# Designing a Nanobody Against an Atu4866 Domain

The target was an Atu4866 domain-containing protein from Actinoplanes.

Target sequence: MRFHRHVDTTDLDAAGVPVGPWLSADGTVRLDIKTDGTYVGKVLGRKRPARGTYHLEDGVLTLDDDSGLHTPVTVRGDALEMAGHRLGRVAL

Starting nanobody, numbered sequentially: EVQLVESGGGLVEAGGSLRLSCVASGLTFNLYIMAWFRQVPGQEREFVSHITSDGRKIYYADSVKGRFTISRDNAKNAMYLQMNELKPDDTAVYYCAAMPEIFGISTDPDDYDFWGQGTQVTVSS

The predicted pose of the binder on its target:
């Protein structure tokens, strides 16, 4: 049973980090959030994947790219919103 | 229908100054990294400078550092390049470019989605 375990909001459990692969509806933005505190991001048309770490602060997930750019990520139900894109979870 | 329109190019003597402008339409300007590139015929486009959406991270190519200043005004959907101490080697077509500010930032022209038509800068000796 999928709890309302988000009930323990200060717990900062793994349910607060949206681990796994995500994809925009048009397929142009991919985000893989890993359990080790890192991510890989891909934008269609760019030559190289983006890489970095992430942190969660005050309920806001931020991607800290190796280039020094920071991308805030908002969790909206079963979707993520970031940089003007809406991403859905990819089945593993 | 994104448009980036450059202006402010022209002919100037070495040591002189020019200010380029780029006005954007058809995009949400504050979601984009903006950049200047330049190109001499027969050569690849060369990165000049880029600026993050909030203006806090700015990078210059070594060849222009200390002489050129990039800025942006998000209320006007505009980006600028102040070019001082111009040299004949600065002669080129200057292009405004935009990439979504997502994940990372790049100096590779292939990573920029939108481009202006360019404005000619000619520096005479």
């Amino acid at each position: 049973m999928r709890f309302h375990r988000h009930v323990d909001t200060t717990d900062l459990d793994a349910a607060g980090v949206p681990v796994g692969p995500w994809l925009s509806a048009d397929g142009t933005v991919r985000l893989d959030i890993k359990t080790d505190g890192t991510y890989v991001g891909k934008v269609l048309g760019r030559k190289r994947p983006a890489r970095g770490t992430y942190h969660l602060e005050d309920g806001v997930l931020t991607l800290d790219d190796d280039s020094g750019l920071h991308t805030p990520v908002t969790v909206r139900g079963d979707a993520l919103e970031m940089a003007g894109h809406r991403l859905g979870r990819v089945a593993l | 229908e994104v448009q980036l329109v450059e202006s402010g190019g022209g002919l100037v003597e070495a040591g002189g100054s020019l200010r380029l402008s780029c006005v954007a339409s058809g995009l949400t300007f504050n979601l984009y990294i903006m950049a200047w590139f330049r190109q001499v015929p027969g050569q690849e486009r060369e990165f000049v400078s880029h600026i993050t959406s909030d203006g806090r991270k700015i990078y210059y190519a070594d060849s222009v550092k200390g002489r050129f200043t990039i800025s942006r005004d998000n209320a006007k959907n505009a980006m600028y390049l102040q070019m001082n101490e111009l040299k004949p080697d600065d002669t080129a077509v200057y292009y405004c470019a935009a990439m979504p500010e997502i994940f990372g930032i790049s100096t590779d022209p292939d990573d920029y989605d939108f481009w202006g038509q360019g404005t000619q800068v000619t520096v005479s000796s």

All structures and binding outcomes here were computed, not measured at the bench.

## Variant 1: I105L, S106K

With these two CDR3 mutations, predicted binding was weaker. The binder's Ile105 had hydrogen-bonded through its backbone to target Ser67, while Ser106 had no consistent partner. The variant could not be placed reliably, so contacts could not explain the decline.

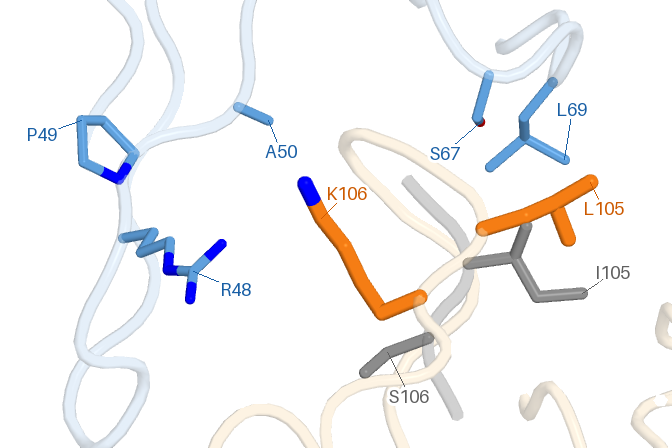
I105L and S106K near target Ser67 and Leu69, with old side chains gray, new ones orange and target residues blue. The close-ups each come from a single predicted structure, whose polar contacts are dashed; the description keeps to bonds found in a majority of the models.

## Variant 2: F103W, S106G

This CDR3 pair ranked far worse. The binder's Phe103 had nestled among target Val29, Leu31, Tyr39, Gly41, Lys42, Val43, Ala50, Leu63 and Met82, a largely hydrophobic pocket. No dependable pose emerged; tryptophan may have been too bulky, and glycine may have loosened the loop.

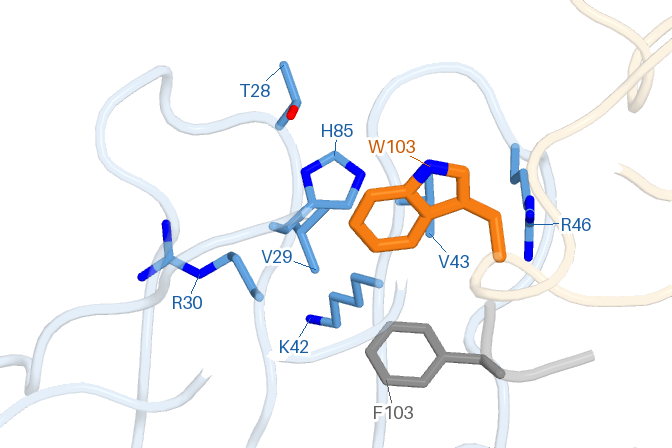
F103W overlaid on the earlier pose, near target Val29, Lys42 and Val43.

## Variant 3: I33L, I102A, D108E

The modelled interface deteriorated sharply. In the binder, CDR1's Ile33 had only grazed target Leu69. In CDR3, Ile102 had packed against target Val29, Val43, Ala83 and His85, and Asp108 had formed a salt bridge with target Lys47. The new pose was uncertain, but alanine plausibly left that hydrophobic patch underfilled.

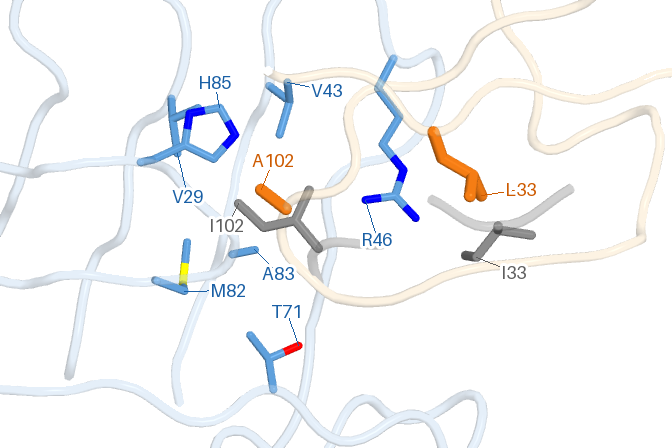
I102A and I33L, with target Val29, Val43, Ala83 and His85.

## Variant 4: F103A, G104N, D108Q

These CDR3 mutations were expected to hurt badly. Alanine removed the pocket-filling ring, glutamine removed a charge facing target Lys47, and asparagine added bulk where Gly104 had skimmed target Asp65 and its surroundings. Without a trustworthy pose, each remained only a possible cause.

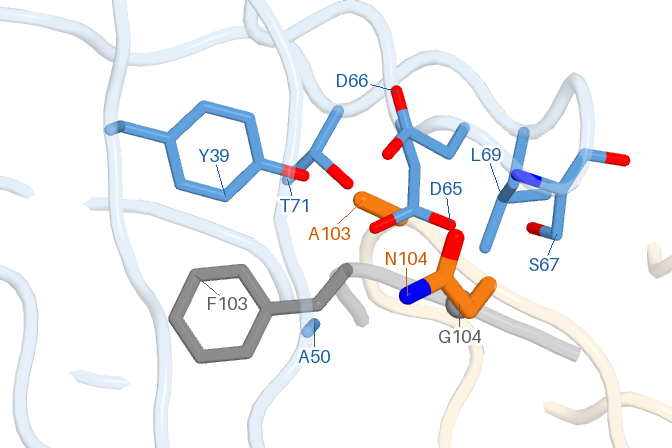
F103A and G104N superimposed on the earlier pose, near target Tyr39, Ala50 and Asp65.

## Variant 5: L31I, E101P, I102L

The variant ranked worse. The binder's Leu31, in CDR1, had brushed target Gly84, and its Glu101 had rested on target Leu69. Although the binding mode was unresolved, proline may have strained CDR3, and leucine changed the branching against the target's Val29–Val43 patch.

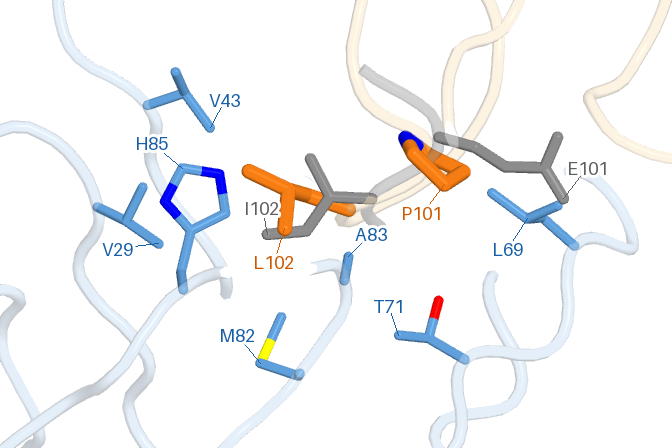
I102L and E101P beside target Val29, Val43 and Leu69.

## Variant 6: L31H, E101F, I105Y

Predicted binding was much weaker. All three binder positions received aromatic rings, including the two CDR3 residues beside target Leu69 and Ser67. Crowding was conceivable, but the model found no convincing placement to show it.

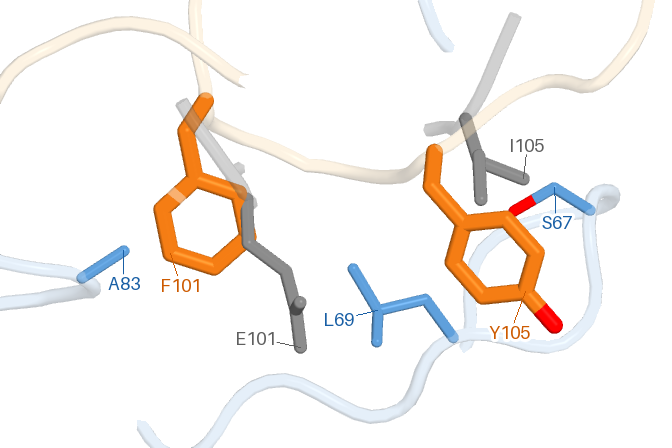
I105Y and E101F near target Ser67 and Leu69.

## Variant 7: E101V, I102L, F103Y

Changing these consecutive CDR3 residues made the modelled interface deteriorate severely. They had covered the target from Leu69 to the hydrophobic pocket. Tyrosine's hydroxyl could be costly to bury there, though an unsettled pose and two accompanying mutations left this unproven.

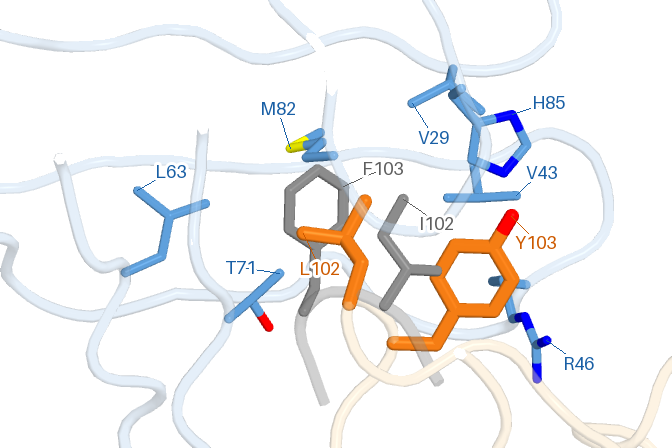
F103Y and I102L among target Val29, Val43, Leu63 and Met82.

## Variant 8: L31F, I102L, D108Y

This combination was expected to hurt. The binder's new Phe31 packed on target Ala83 and Gly84. Leu102 kept its predecessor's backbone hydrogen bond to target Arg46 but exchanged target Val29 for Met82. Tyr108 merely grazed target Arg48, giving up the Lys47 salt bridge. The losses apparently outweighed the added packing.

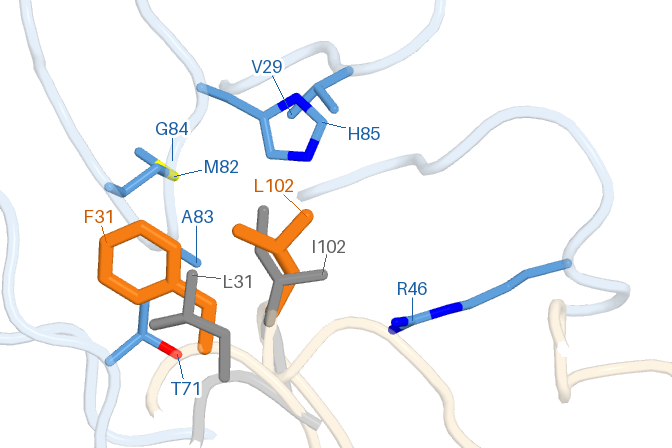
I102L and L31F, with target Val29, Met82, Ala83 and Gly84.

## Variant 9: I33L, I102Y, D111N

These mutations ranked far worse, and no reliable pose was found. Tyrosine may have overfilled the space occupied by the binder's Ile102. Asparagine also neutralized CDR3's Asp111, which had hydrogen-bonded to the backbone of target Lys47.

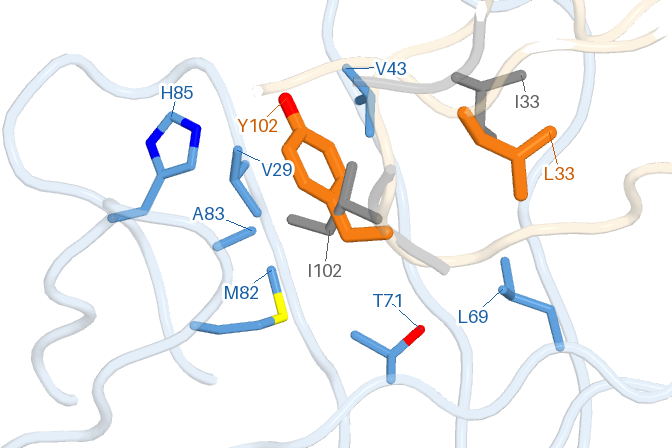
I102Y and I33L near target Val29, Val43 and Leu69.

## Variant 10: P100L, F103H, G104F

Predicted binding weakened with this CDR3 trio. The binder's Pro100 had made a backbone hydrogen bond to target Arg46. Histidine offered the hydrophobic pocket a more polar ring, and phenylalanine at 104 demanded far more room than glycine. Either might have mattered, but the placement was too doubtful to tell.

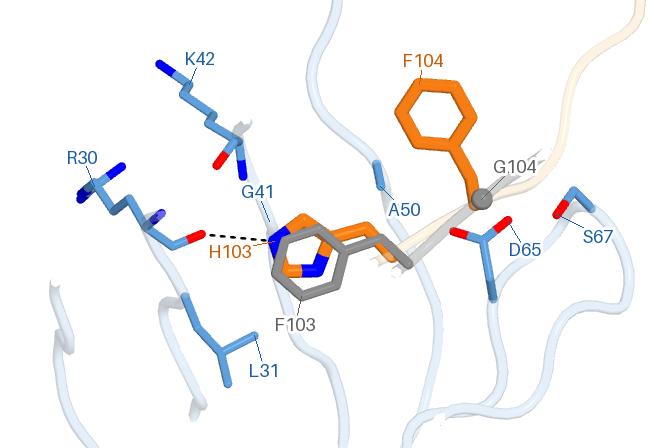
F103H and G104F, with target Leu31, Gly41, Ala50 and Asp65.

## Variant 11: I102S, D108E, D110L

The modelled interface deteriorated greatly. CDR3's Asp110 had both packed against and formed a salt bridge with target Lys47, and leucine could not supply that charge. Serine at 102 also offered little hydrophobic surface. Both were plausible liabilities, with no firm pose to check them against.

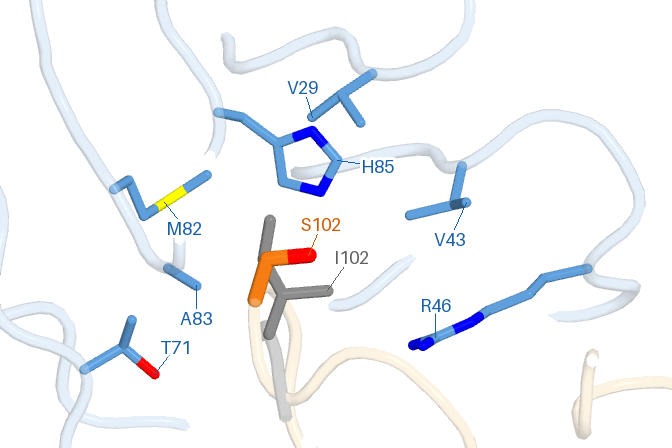
I102S near target Val29, Val43 and Ala83.

## Variant 12: L31G, E101Y, I105P

This set was expected to hurt substantially, and its pose remained undetermined. Proline, which lacks an amide hydrogen and restricts the backbone, may have disturbed the bond from binder position 105 to target Ser67. The loss of CDR1's Leu31 side chain and the ring added beside target Leu69 could also have contributed.

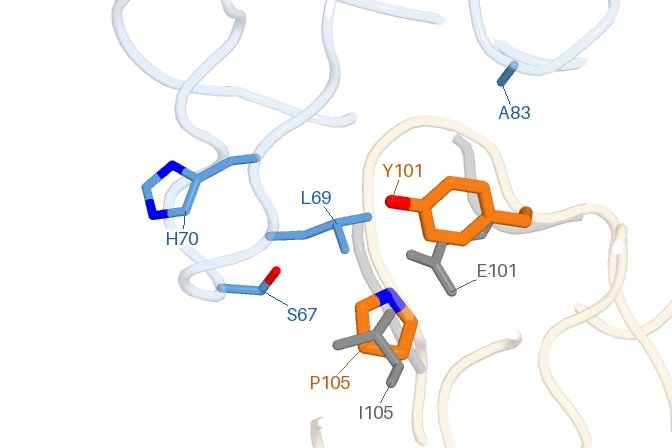
E101Y and I105P beside target Ser67, Leu69 and His70.

## Variant 13: T52V, I105L

Predicted binding was stronger, and this variant replaced the starting design as the current lead. The binder's Leu105 preserved the backbone bond to target Ser67 and added packing on Ser67 and Leu69. CDR2's Val52, like threonine, only brushed target Leu69.

Leucine's reach was the likelier benefit, though it was not isolated. Since I105L also appeared in Variant 1, that earlier decline may have reflected S106K or the absence of T52V.

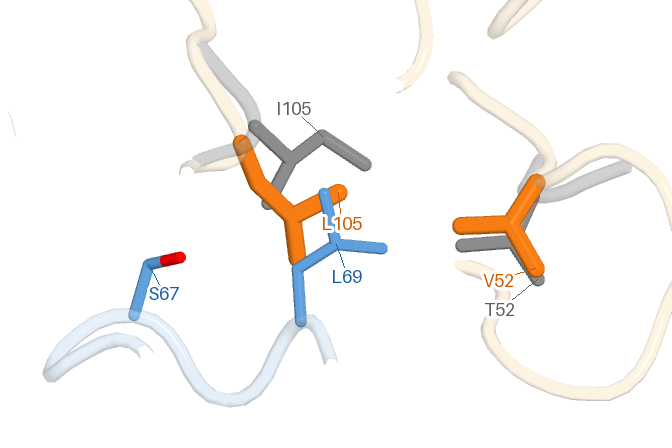
I105L and T52V near target Ser67 and Leu69.

## Variant 14: I33Y, F103L, D110Y

The result ranked far worse than the current lead. The binder's Leu103 reached only target Gly41, Val43 and Met82, losing most of the pocket and a backbone bond that Phe103 made to target Thr71 in the lead. Tyr110 still packed on target Lys47, without a salt bridge, and Tyr33 found no steady partner. Ile102's added contact with target His85 evidently could not compensate.

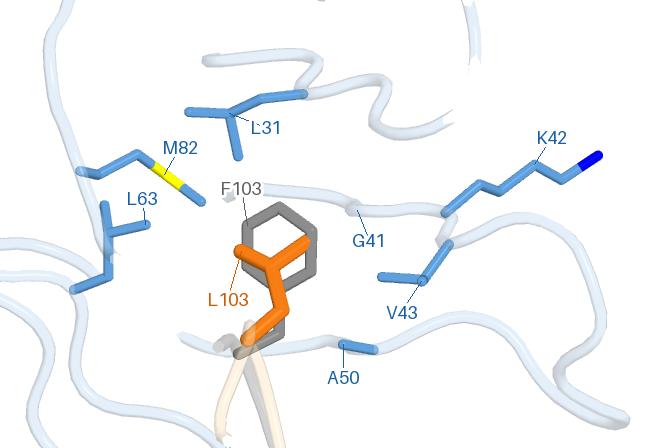
F103L among target Gly41, Val43, Leu63 and Met82.

## Variant 15: P100E, E101Q, I102V

The modelled interface improved, and all three CDR3 mutations joined the current lead. The binder's Glu100 retained the backbone bond to target Arg46 while newly packing against and hydrogen-bonding to target His85. Gln101 still rested on target Leu69. Val102, β-branched like isoleucine, kept its Arg46 bond and traded target Met82 for Val43.

The His85 bond may have driven the gain, which came despite losing Phe103's bond to target Thr71 and the packing of CDR2's Lys57 on target Gly68.

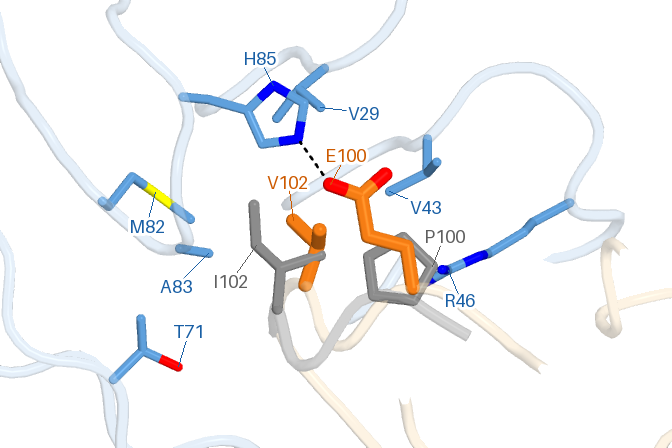
I102V and P100E, with target Val43, Arg46 and His85.

## Variant 16: F103W, D110T, D111E

Predicted binding fell far below that of the current lead. As in Variant 2, tryptophan at the pocket came with no credible pose, consistent with a size limit. However, the binder's two aspartates contacting target Lys47 also changed, one losing its charge and the other growing longer.

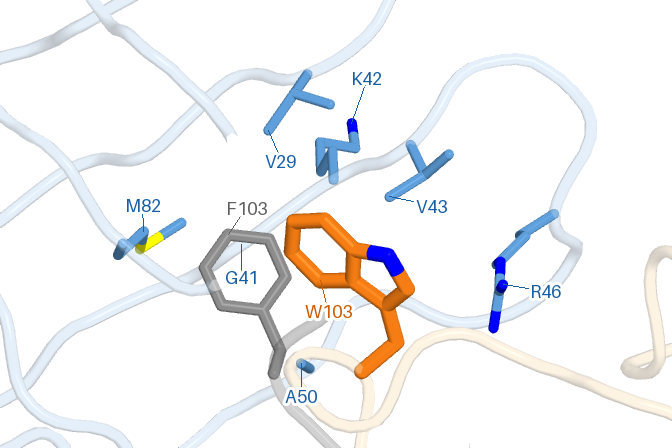
F103W beside target Val29, Gly41, Val43 and Met82.

## Variant 17: V52S, G104S, P109E

This variant ranked better and became the current lead. The binder's Ser104 hydrogen-bonded to target Asp65, which glycine had only skimmed. A small hydroxyl suits a nearby carboxylate, making this the most visible explanation. Ser52 still just brushed target Leu69, and CDR3's Glu109, like proline, had no lasting contact, though indirect effects remained possible.

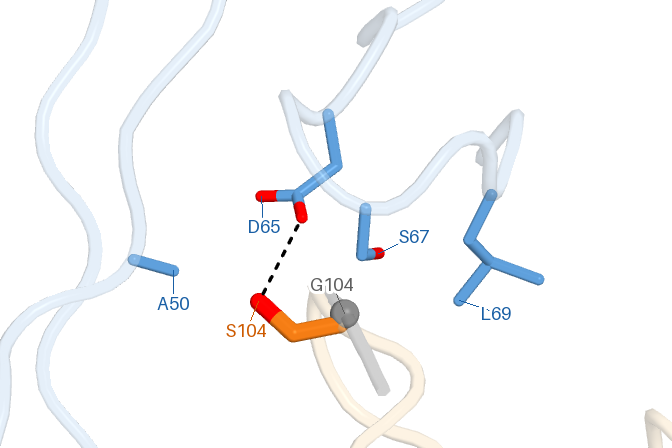
G104S near target Ala50, Asp65 and Ser67.

## Variant 18: F103M, S104N, L105H

These CDR3 mutations were expected to hurt considerably. The binder's Met103 retained target Gly41, Ala50, Leu63 and Met82 but lost Val29, Leu31, Tyr39 and Val43, suggesting that a flexible chain filled the pocket less well than a ring. Asn104 packed on target Ala50 instead of bonding to Asp65. His105 packed on target Ser67 and Leu69 without the backbone bond. Val102 also lost its bond to target Arg46, while Lys57 gained packing on target Leu69.

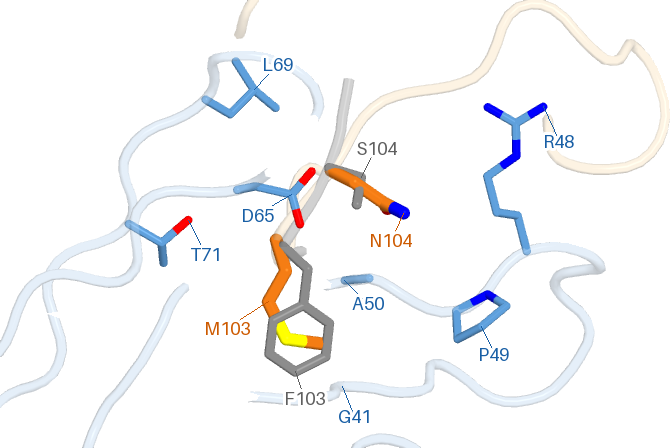
F103M and S104N, with target Gly41, Ala50 and Asp65.

## The resulting design and the target's preferences

Variant 17 was the best overall, ranking far better than the start, with a confidently modelled interface. It carried T52S, P100E, E101Q, I102V, G104S, I105L and P109E.

Final sequence: EVQLVESGGGLVEAGGSLRLSCVASGLTFNLYIMAWFRQVPGQEREFVSHISSDGRKIYYADSVKGRFTISRDNAKNAMYLQMNELKPDDTAVYYCAAMEQVFSLSTDEDDYDFWGQGTQVTVSS

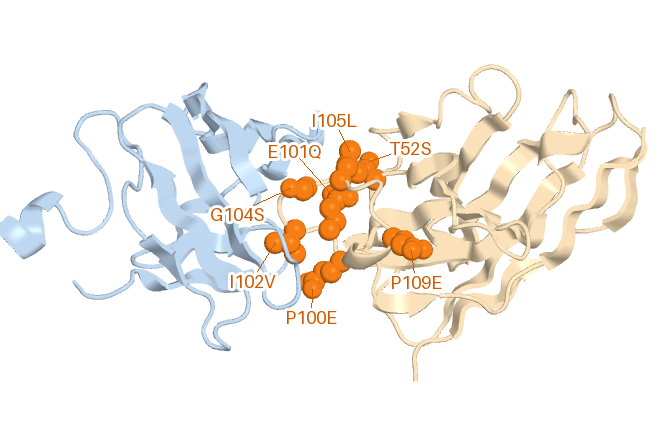
The final complex, with the target pale blue, the binder pale orange and mutated side chains as orange spheres.

The predictions favored an interface carried by CDR3, with phenylalanine at binder position 103 filling the hydrophobic pocket on the target's strands. Beside it, they favored a β-branched hydrophobic residue at 102, covering target Val29 and Val43.

Around that core, the preferred binder residues were Glu100 bonding to target His85, Ser104 bonding to target Asp65, and Gln101 and Leu105 resting on target Leu69. Met99 packed on target Arg46, and acidic Asp110 paired with target Lys47. Backbone bonds from positions 100 and 102 to target Arg46, and from 105 to target Ser67, persisted in every lead.

Because mutations always came in groups, individual preferences remained inferences. With that caveat, the predictions argued against replacing Phe103, putting very small or aromatic residues at 102, adding bulk at 104, introducing proline at 101 or 105, and stripping negative charge from beside target Lys47.